# Minibinder design against an Acinetobacter DUF7167 protein

The target was a DUF7167 domain-containing protein from an unclassified Acinetobacter.

Target sequence: MTNFNDLKIKLSLSIGYASAKRTDEHSLSDYFEEDEWLSLSETERAKALDEIADEWSYNYIDIGVSLTGGEHV

Starting binder: SLKPRPGENLLFTGYIRFRDDGRTFEAWFRVRVRPSGKVEVEPVGVRVNSSNVSASELERMLDHAAYKIRREVKKLLQ

The two are predicted to dock like this:
């Protein structure tokens, strides 16, 4: 039986350089209680992990978009 | 949520910077959102602080950056 507290999330960020990657590993239990995790569908788990990776990536990327106006087509 | 009006495009600017071991990649974008919801992303500037970046590497970096900019704009359209 796999111990929930031993489960890991592996994170990776690349910008197109072969040699320039950021990687990390976090414990799944830092983000979920076991019963909470078990109640999620496969799709919900994938979405939650994508959100975790996204939040983690902001430590290495500055990104922003700004509305500047509209134009008639 | 933000939506284009019939007969109008929405216009955005985008900026991204990535830092890795003293390397810096910066890019600026112009973004157009059509009434259909189509998001067009065009690079308008780039800066890299390394002389060893090939043309093909730069193209891949810009493609990755444009994808992230598109995602950020789409979050505002929801």
């Amino acid at each position: 039986m796999t111990n929930f507290n031993d489960l890991k999330i592996k994170l990776s960020l690349s910008i197109g350089y072969a040699s320039a990657k950021r990687t990390d590993e976090h414990s799944l239990s830092d983000y979920f209680e076991e019963d909470e995790w078990l109640s999620l569908s496969e799709t919900e788990r994938a979405k939650a992990l994508d959100e975790i990776a996204d939040e983690w990536s902001y430590n290495y990327i500055d990104i922003g978009v700004s509305l500047t106006g509209g134009e008639h087509v | 949520s933000l939506k284009p009006r019939p007969g109008e495009n929405l216009l955005f600017t985008g900026y991204i910077r990535f830092r890795d071991d003293g390397r810096t990649f910066e890019a600026w974008f112009r973004v157009r959102v059509r009434p259909s919801g189509k998001v067009e992303v065009e690079p308008v500037g780039v800066r890299v602080n390394s002389s060893n970046v090939s043309a093909s590497e730069l193209e891949r970096m810009l493609d990755h950056a444009a994808y992230k900019i598109r995602r950020e704009v789409k979050k505002l359209l929801q």

All structures and binding outcomes here were computed, not measured.

## The target loop around Tyr17

The first mutant combined T13S and H64R and was predicted to bind better than the starting binder. On the binder's first strand, Ser13 kept the backbone hydrogen bonding to target Ser66 but gave up threonine's contact with Thr68. On the helix, His64 had rested against target Ile15 and Gly16, whereas Arg64 hydrogen-bonded to the backbone of Ser14 and Gly16. Arginine's long reach and multiple donors suit an exposed loop backbone, though neither mutation could be credited alone. This mutant became the parent.

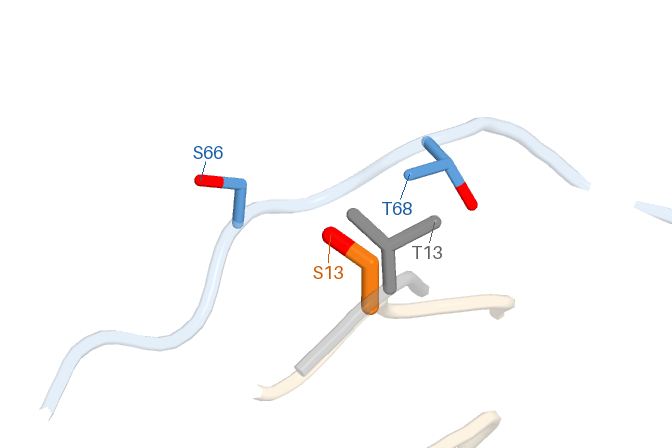
T13S, with the old side chain in gray, the new one in orange, and target Ser66 and Thr68 in blue. Throughout, dashed lines are the polar contacts of just the one model drawn; the text counts only contacts that most of the models share.

With S50P, predicted affinity increased. Ser50, in a binder loop, had lain against target Tyr17; proline kept that contact and added a hydrogen bond through its backbone. Its rigid ring may have held the loop in a shape that suited the tyrosine. The mutation was carried forward into the parent.

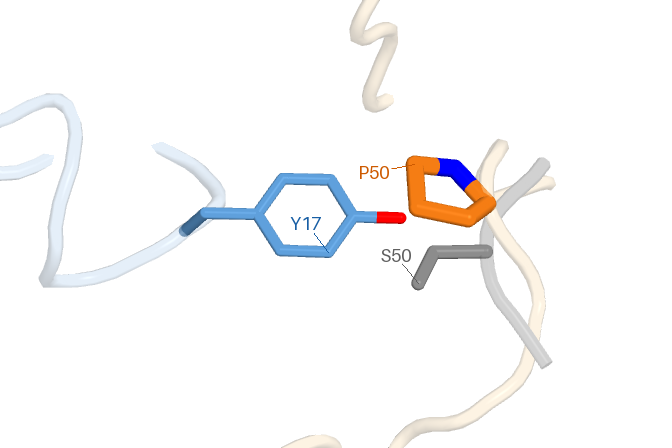
S50P beside target Tyr17.

R23Y with I69L was predicted to bind much worse. On the binder's second strand, Tyr23 retained arginine's contacts with target Tyr17 and Ser19 and also reached Ala20. On the helix, Ile69 had touched target Ile63 and Val65, but leucine met only Ile63. The differently branched side chain may have fitted this hydrophobic patch less well.

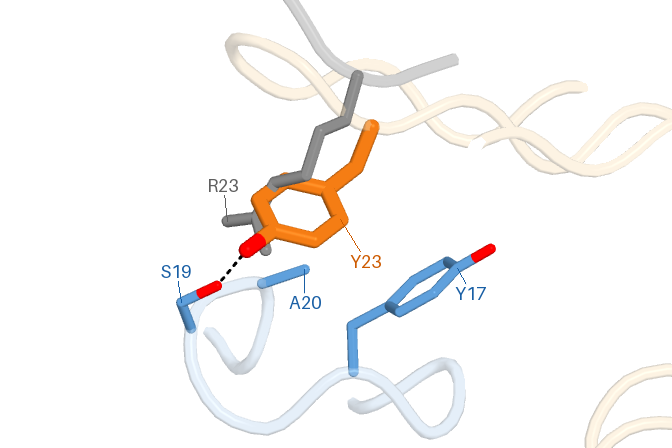
R23Y with target Tyr17, Ser19 and Ala20.

Pairing R23H with M61V also gave much lower predicted affinity. His23 made the same contacts that Tyr23 had. The shorter Val61, on the helix, touched target Ile15 in place of methionine's Gly16 and Tyr17. Either lost reach at binder position 61 or a ring at 23 could have disturbed the fit to the loop.

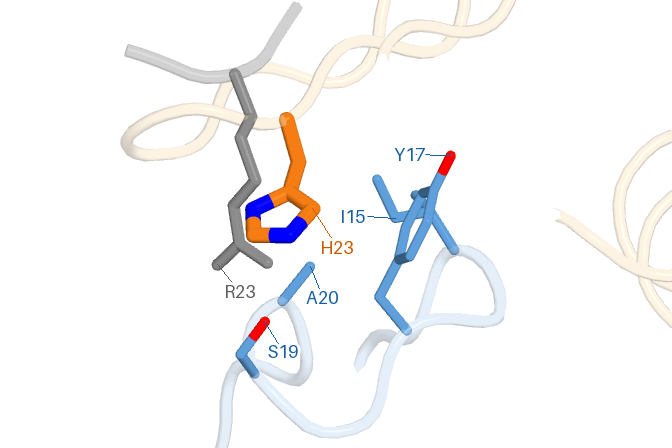
R23H with target Ile15, Tyr17, Ser19 and Ala20.

For G14Q plus V53K, predicted affinity fell sharply, and the complex could not be modelled reliably. Gly14, on the binder's first strand, had only grazed target Gly64 and Val65, while Val53, in a loop, had lain against Tyr17. Glutamine may have found no room between the chains, and lysine put a charge at a hydrophobic contact.

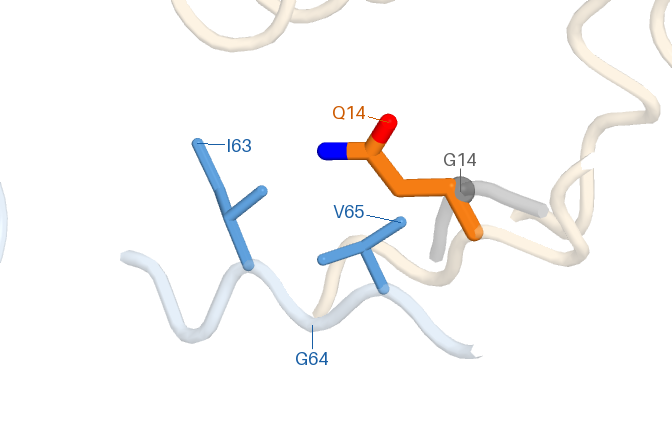
G14Q near target Ile63, Gly64 and Val65.

## Charged and polar contacts

L2M and R32G together were expected to hurt binding greatly. Leu2, in the binder's N-terminal loop, had touched target Leu67, and Arg32, on its second strand, had formed a salt bridge with Glu71. Neither replacement held a consistent contact. Beyond removing a complementary charge, glycine may have loosened the binder's sheet.

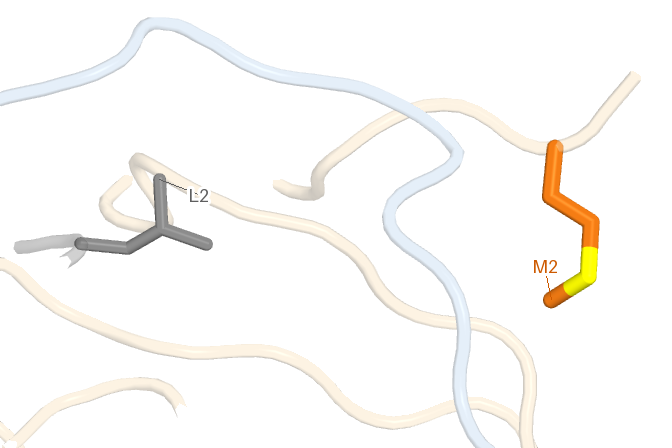
L2M, with the earlier binder superimposed on the new pose and no target residue near enough to draw.

K68R lowered predicted affinity. Arginine preserved this helix position's salt bridge to target Asp54, hydrogen bond to Ser57 and packing against Ile63, but lost lysine's contact with Ile61. The site probably suited lysine's slimmer shape as well as its charge.

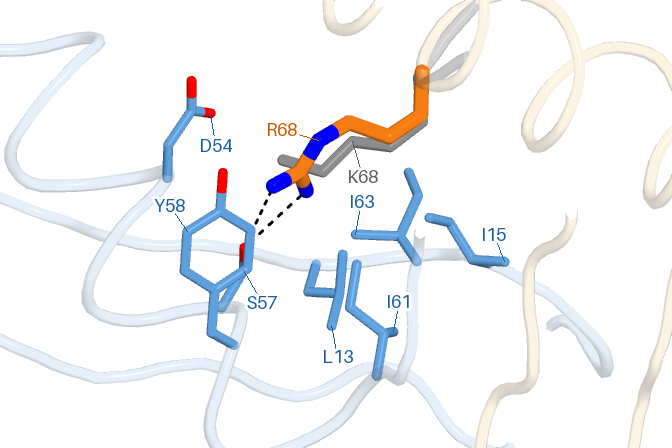
K68R among target Asp54, Ser57, Ile61 and Ile63.

The mutant carrying R64D and R71N was predicted to bind far worse. Asp64 hardly reached the target loop, and its carboxylate could not donate hydrogen bonds as arginine had. Asn71, farther along the binder helix, lost the salt bridges to target Asp50 and Asp54. Both mutations removed positive charge facing an acidic target, a plausible shared cost.

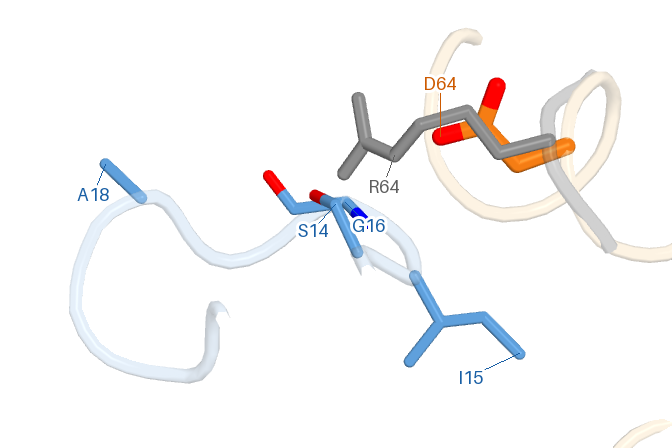
R64D beside target Ser14, Ile15, Gly16 and Ala18.

Predicted affinity was lower with R64I alone. Isoleucine packed against target Ile15 but offered no side-chain hydrogen bonds to Ser14 or Gly16, and binder Ile16 and Phe25 also lost contacts with that loop. This isolated change suggested that arginine's polar tip was worth more here than a hydrophobic contact.

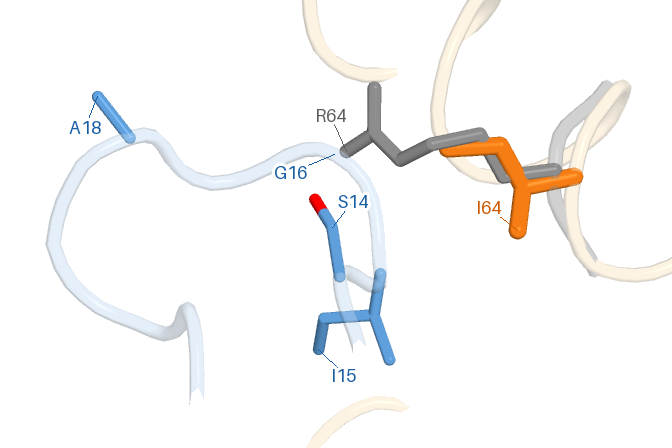
R64I beside target Ser14, Ile15, Gly16 and Ala18.

## The paired strands and their hydrophobic flank

Combining I16N and M61Q caused a large decrease in predicted affinity and left no dependable binding pose. Ile16, on the binder's first strand, had bridged target Ile15 and Ile63, while Met61 had covered Gly16 and Tyr17. Polar amides are costly to bury without hydrogen-bond partners, which may explain the result.

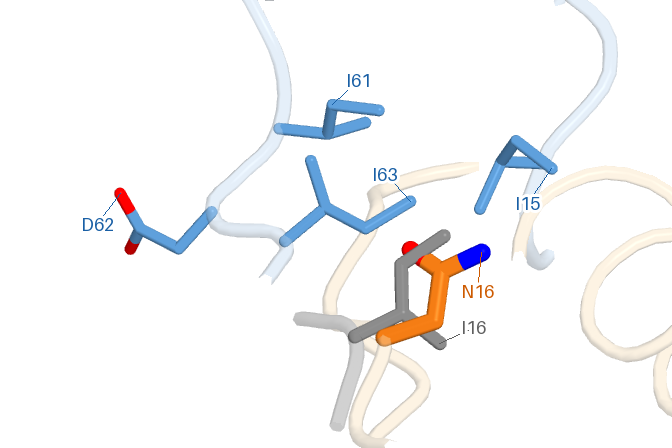
I16N, superimposed on the parent's pose, with target Ile15, Ile61, Asp62 and Ile63.

E8D with E72P was expected to hurt considerably. Asp8, on the first strand, stayed against target Glu71 and gained a hydrogen bond to His72. Pro72 in the binder still touched target Ile63 and Val65 but lost glutamate's packing and hydrogen bond with Tyr58, and binder Lys75 lost its bond to that tyrosine too. Proline removed a negative charge near target Asp54, yet it lacks the backbone NH a helix needs and probably distorted this one.

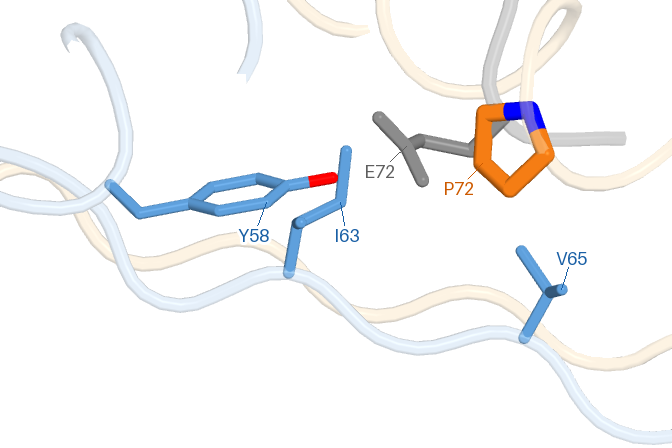
E72P with target Tyr58, Ile63 and Val65.

Predicted affinity was much lower for N9D plus I69T. Binder Asn9 had paired its backbone with target Glu71 and packed against Glu71 and Val73. Aspartate lost these contacts, perhaps repelled by the glutamate, and binder Gly7 lost its hydrogen bonds to the target's end. Meanwhile the smaller, polar Thr69 only skimmed target Ile63 and Val65, so two separate regions loosened at once.

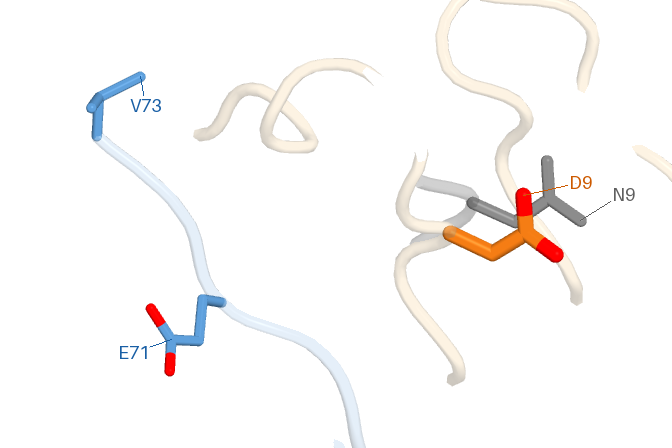
N9D near target Glu71 and Val73.

G7I and L11M together were predicted to bind much worse. Ile7, in the loop before the binder's first strand, kept the backbone pairing with target Val73 but lost the hydrogen bond to His72. Met11 preserved leucine's backbone bonds to target Thr68 and Gly69 while losing its contact with Gly70. These modest local changes did not explain so large a decrease.

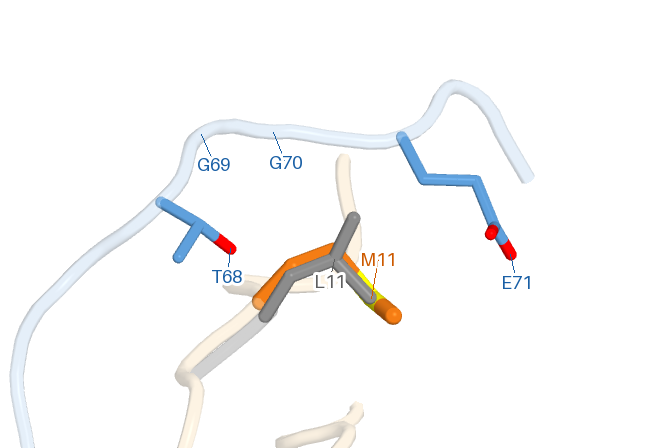
L11M along target Thr68, Gly69, Gly70 and Glu71.

The Y15L and L76Y mutant likewise had far lower predicted affinity. Leu15 maintained the binder strand's pairing with target Gly64, and Tyr76 on the helix packed against Val65, which leucine had scarcely reached. Elsewhere, however, binder Ile16, Arg23 and Phe25 lost contacts with the target loop, so a shift in the overall fit may have outweighed the new packing.

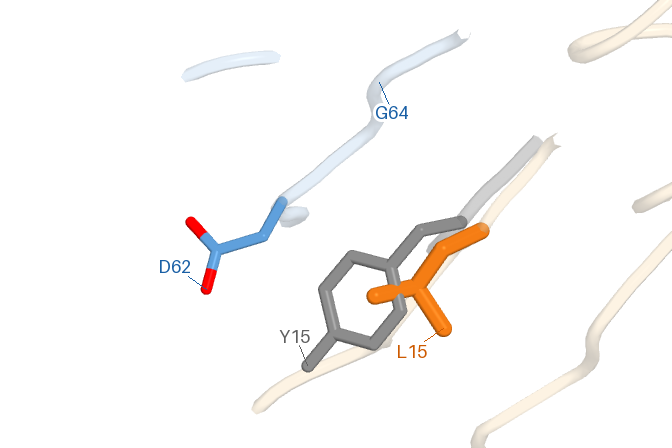
Y15L with target Asp62 and Gly64.

## The binder sheet against the target loop

With F18M and F25Y, predicted affinity decreased steeply. Phe18, on the binder's first strand, had touched target Ile15, Ala20, Arg22, Tyr60 and Ile61; methionine kept only the isoleucines. On the second strand, Phe25 had packed against target Ile15 and Gly16, but tyrosine made no lasting contact. Its hydroxyl may have been hard to accommodate, although the mutations were not separated.

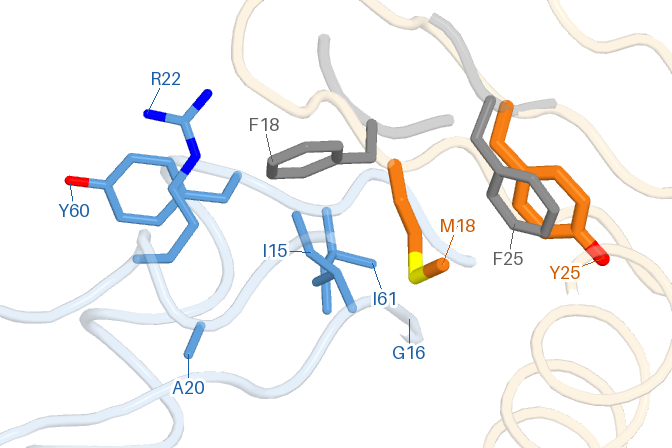
F18M and F25Y with target Ile15, Gly16, Ala20, Arg22, Tyr60 and Ile61.

I16M with I69F was expected to hurt badly, and no reliable pose emerged. The two binder isoleucines had converged on target Ile63, with Ile16 also touching Ile15 and Ile69 touching Val65. Both replacements were hydrophobic, which suggested that this cluster depended on side-chain shape too.

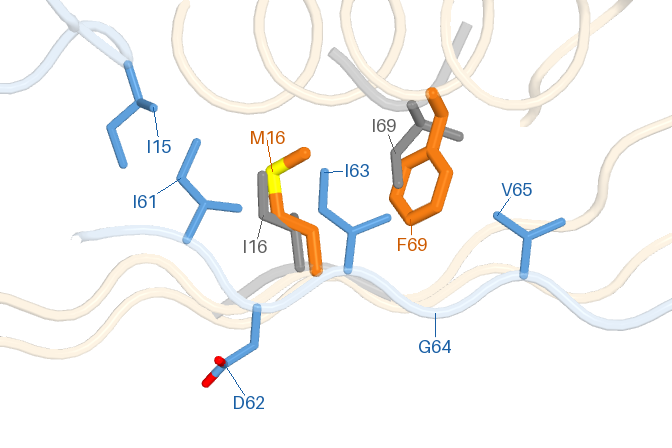
I16M and I69F with target Ile15, Ile61, Ile63 and Val65.

F18A combined with R23V was predicted to bind better. Ala18 kept only the contact with target Ile15, and Val23 stayed against Tyr17 without arginine's hydrogen bond to Ser19. Binder Asp20 now bonded to Ser19, giving up its salt bridge with target Arg22, and binder Val48 gained contact with Tyr17. The smaller side chains may have let the loop settle differently against the sheet, though neither could be credited alone. Phe18's broad contacts were evidently dispensable in this setting, as was binder Leu2's contact with target Leu67, which also disappeared. This mutant became the parent.

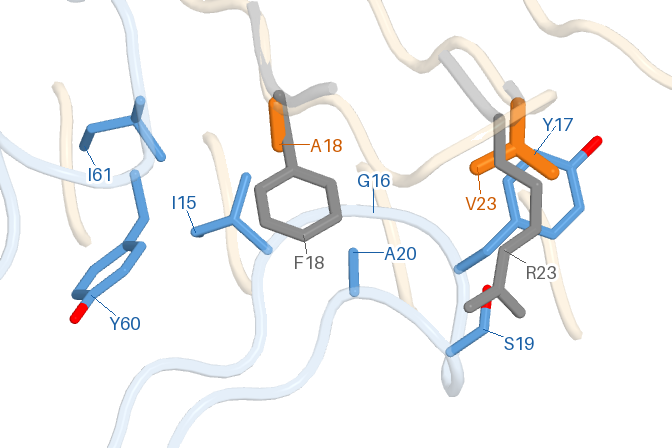
F18A and R23V with target Ile15, Tyr17, Ser19, Tyr60 and Ile61.

P50R made predicted affinity much lower. The flexible arginine only brushed target Tyr17 and Ser19, losing proline's packing and backbone hydrogen bond with Tyr17, and binder Asp20 let go of Ser19. Together with the earlier comparison against serine, this pointed to a preference for a compact, rigid residue in this binder loop.

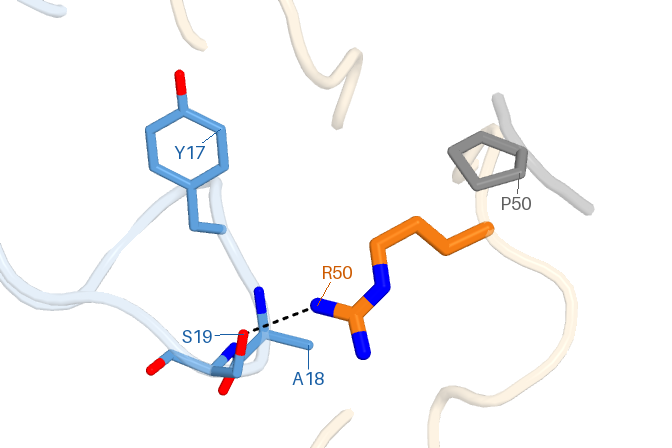
P50R near target Tyr17, Ala18 and Ser19.

G14Q plus I16F was predicted to bind far worse, with no trustworthy model of the complex. Both mutations added bulk to the binder's first strand, where Gly14 had sat by target Gly64 and Val65 and Ile16 had touched Ile15 and Ile63. Crowding was a plausible cause. Every mutant altered at binder position 14 or 16 lacked a reliable pose, but each carried two mutations.

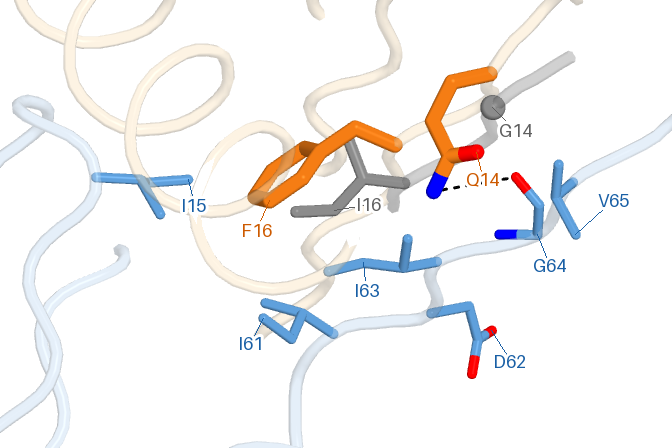
I16F and G14Q with target Ile15, Ile61, Ile63, Gly64 and Val65.

## The interface as a whole

The best design carried T13S, F18A, R23V, S50P and H64R. It was predicted to bind far better than the starting binder, and its interface was modelled with confidence.

Final binder: SLKPRPGENLLFSGYIRARDDGVTFEAWFRVRVRPSGKVEVEPVGVRVNPSNVSASELERMLDRAAYKIRREVKKLLQ

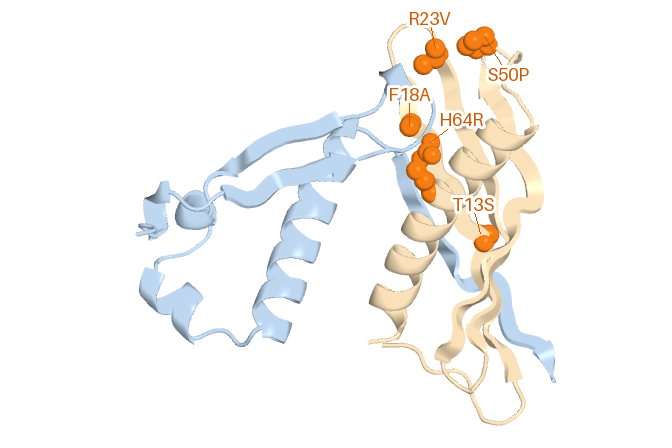
The final complex, with the target in pale blue, the binder in pale orange and the side chains changed from the start as orange spheres.

The predictions favored a binder strand paired with the target from Asp62 to Val73, through the backbones of binder residues 7, 9, 11, 13, 15 and 17. Alongside it, they favored a neutral Asn9, a tiny Gly14, and isoleucines at binder positions 16 and 69 against target Ile15, Ile63 and Val65.

At the target loop from Ser14 to Tyr17, the preferred binder offered Arg64 as a long hydrogen-bond donor, Pro50 against the tyrosine, hydrophobic Phe25 and Met61, and the small pair Ala18 and Val23. Positive side chains matched the target's acids: binder Arg17 met Asp62, Arg32 met Glu71, Arg71 met Asp50 and Asp54, and Lys68 and Lys75 also met Asp54.

The clearest preferences, supported by single mutations, were for Pro50, Arg64 and Lys68 in the binder. Less certainly, since the evidence came from paired mutations, the predictions argued against bulk at binder position 14, reshaped or polar side chains at 16, 61 and 69, rings at 23, acids at 9 or 64, proline within the helix, and removal of the arginines at 32 and 71.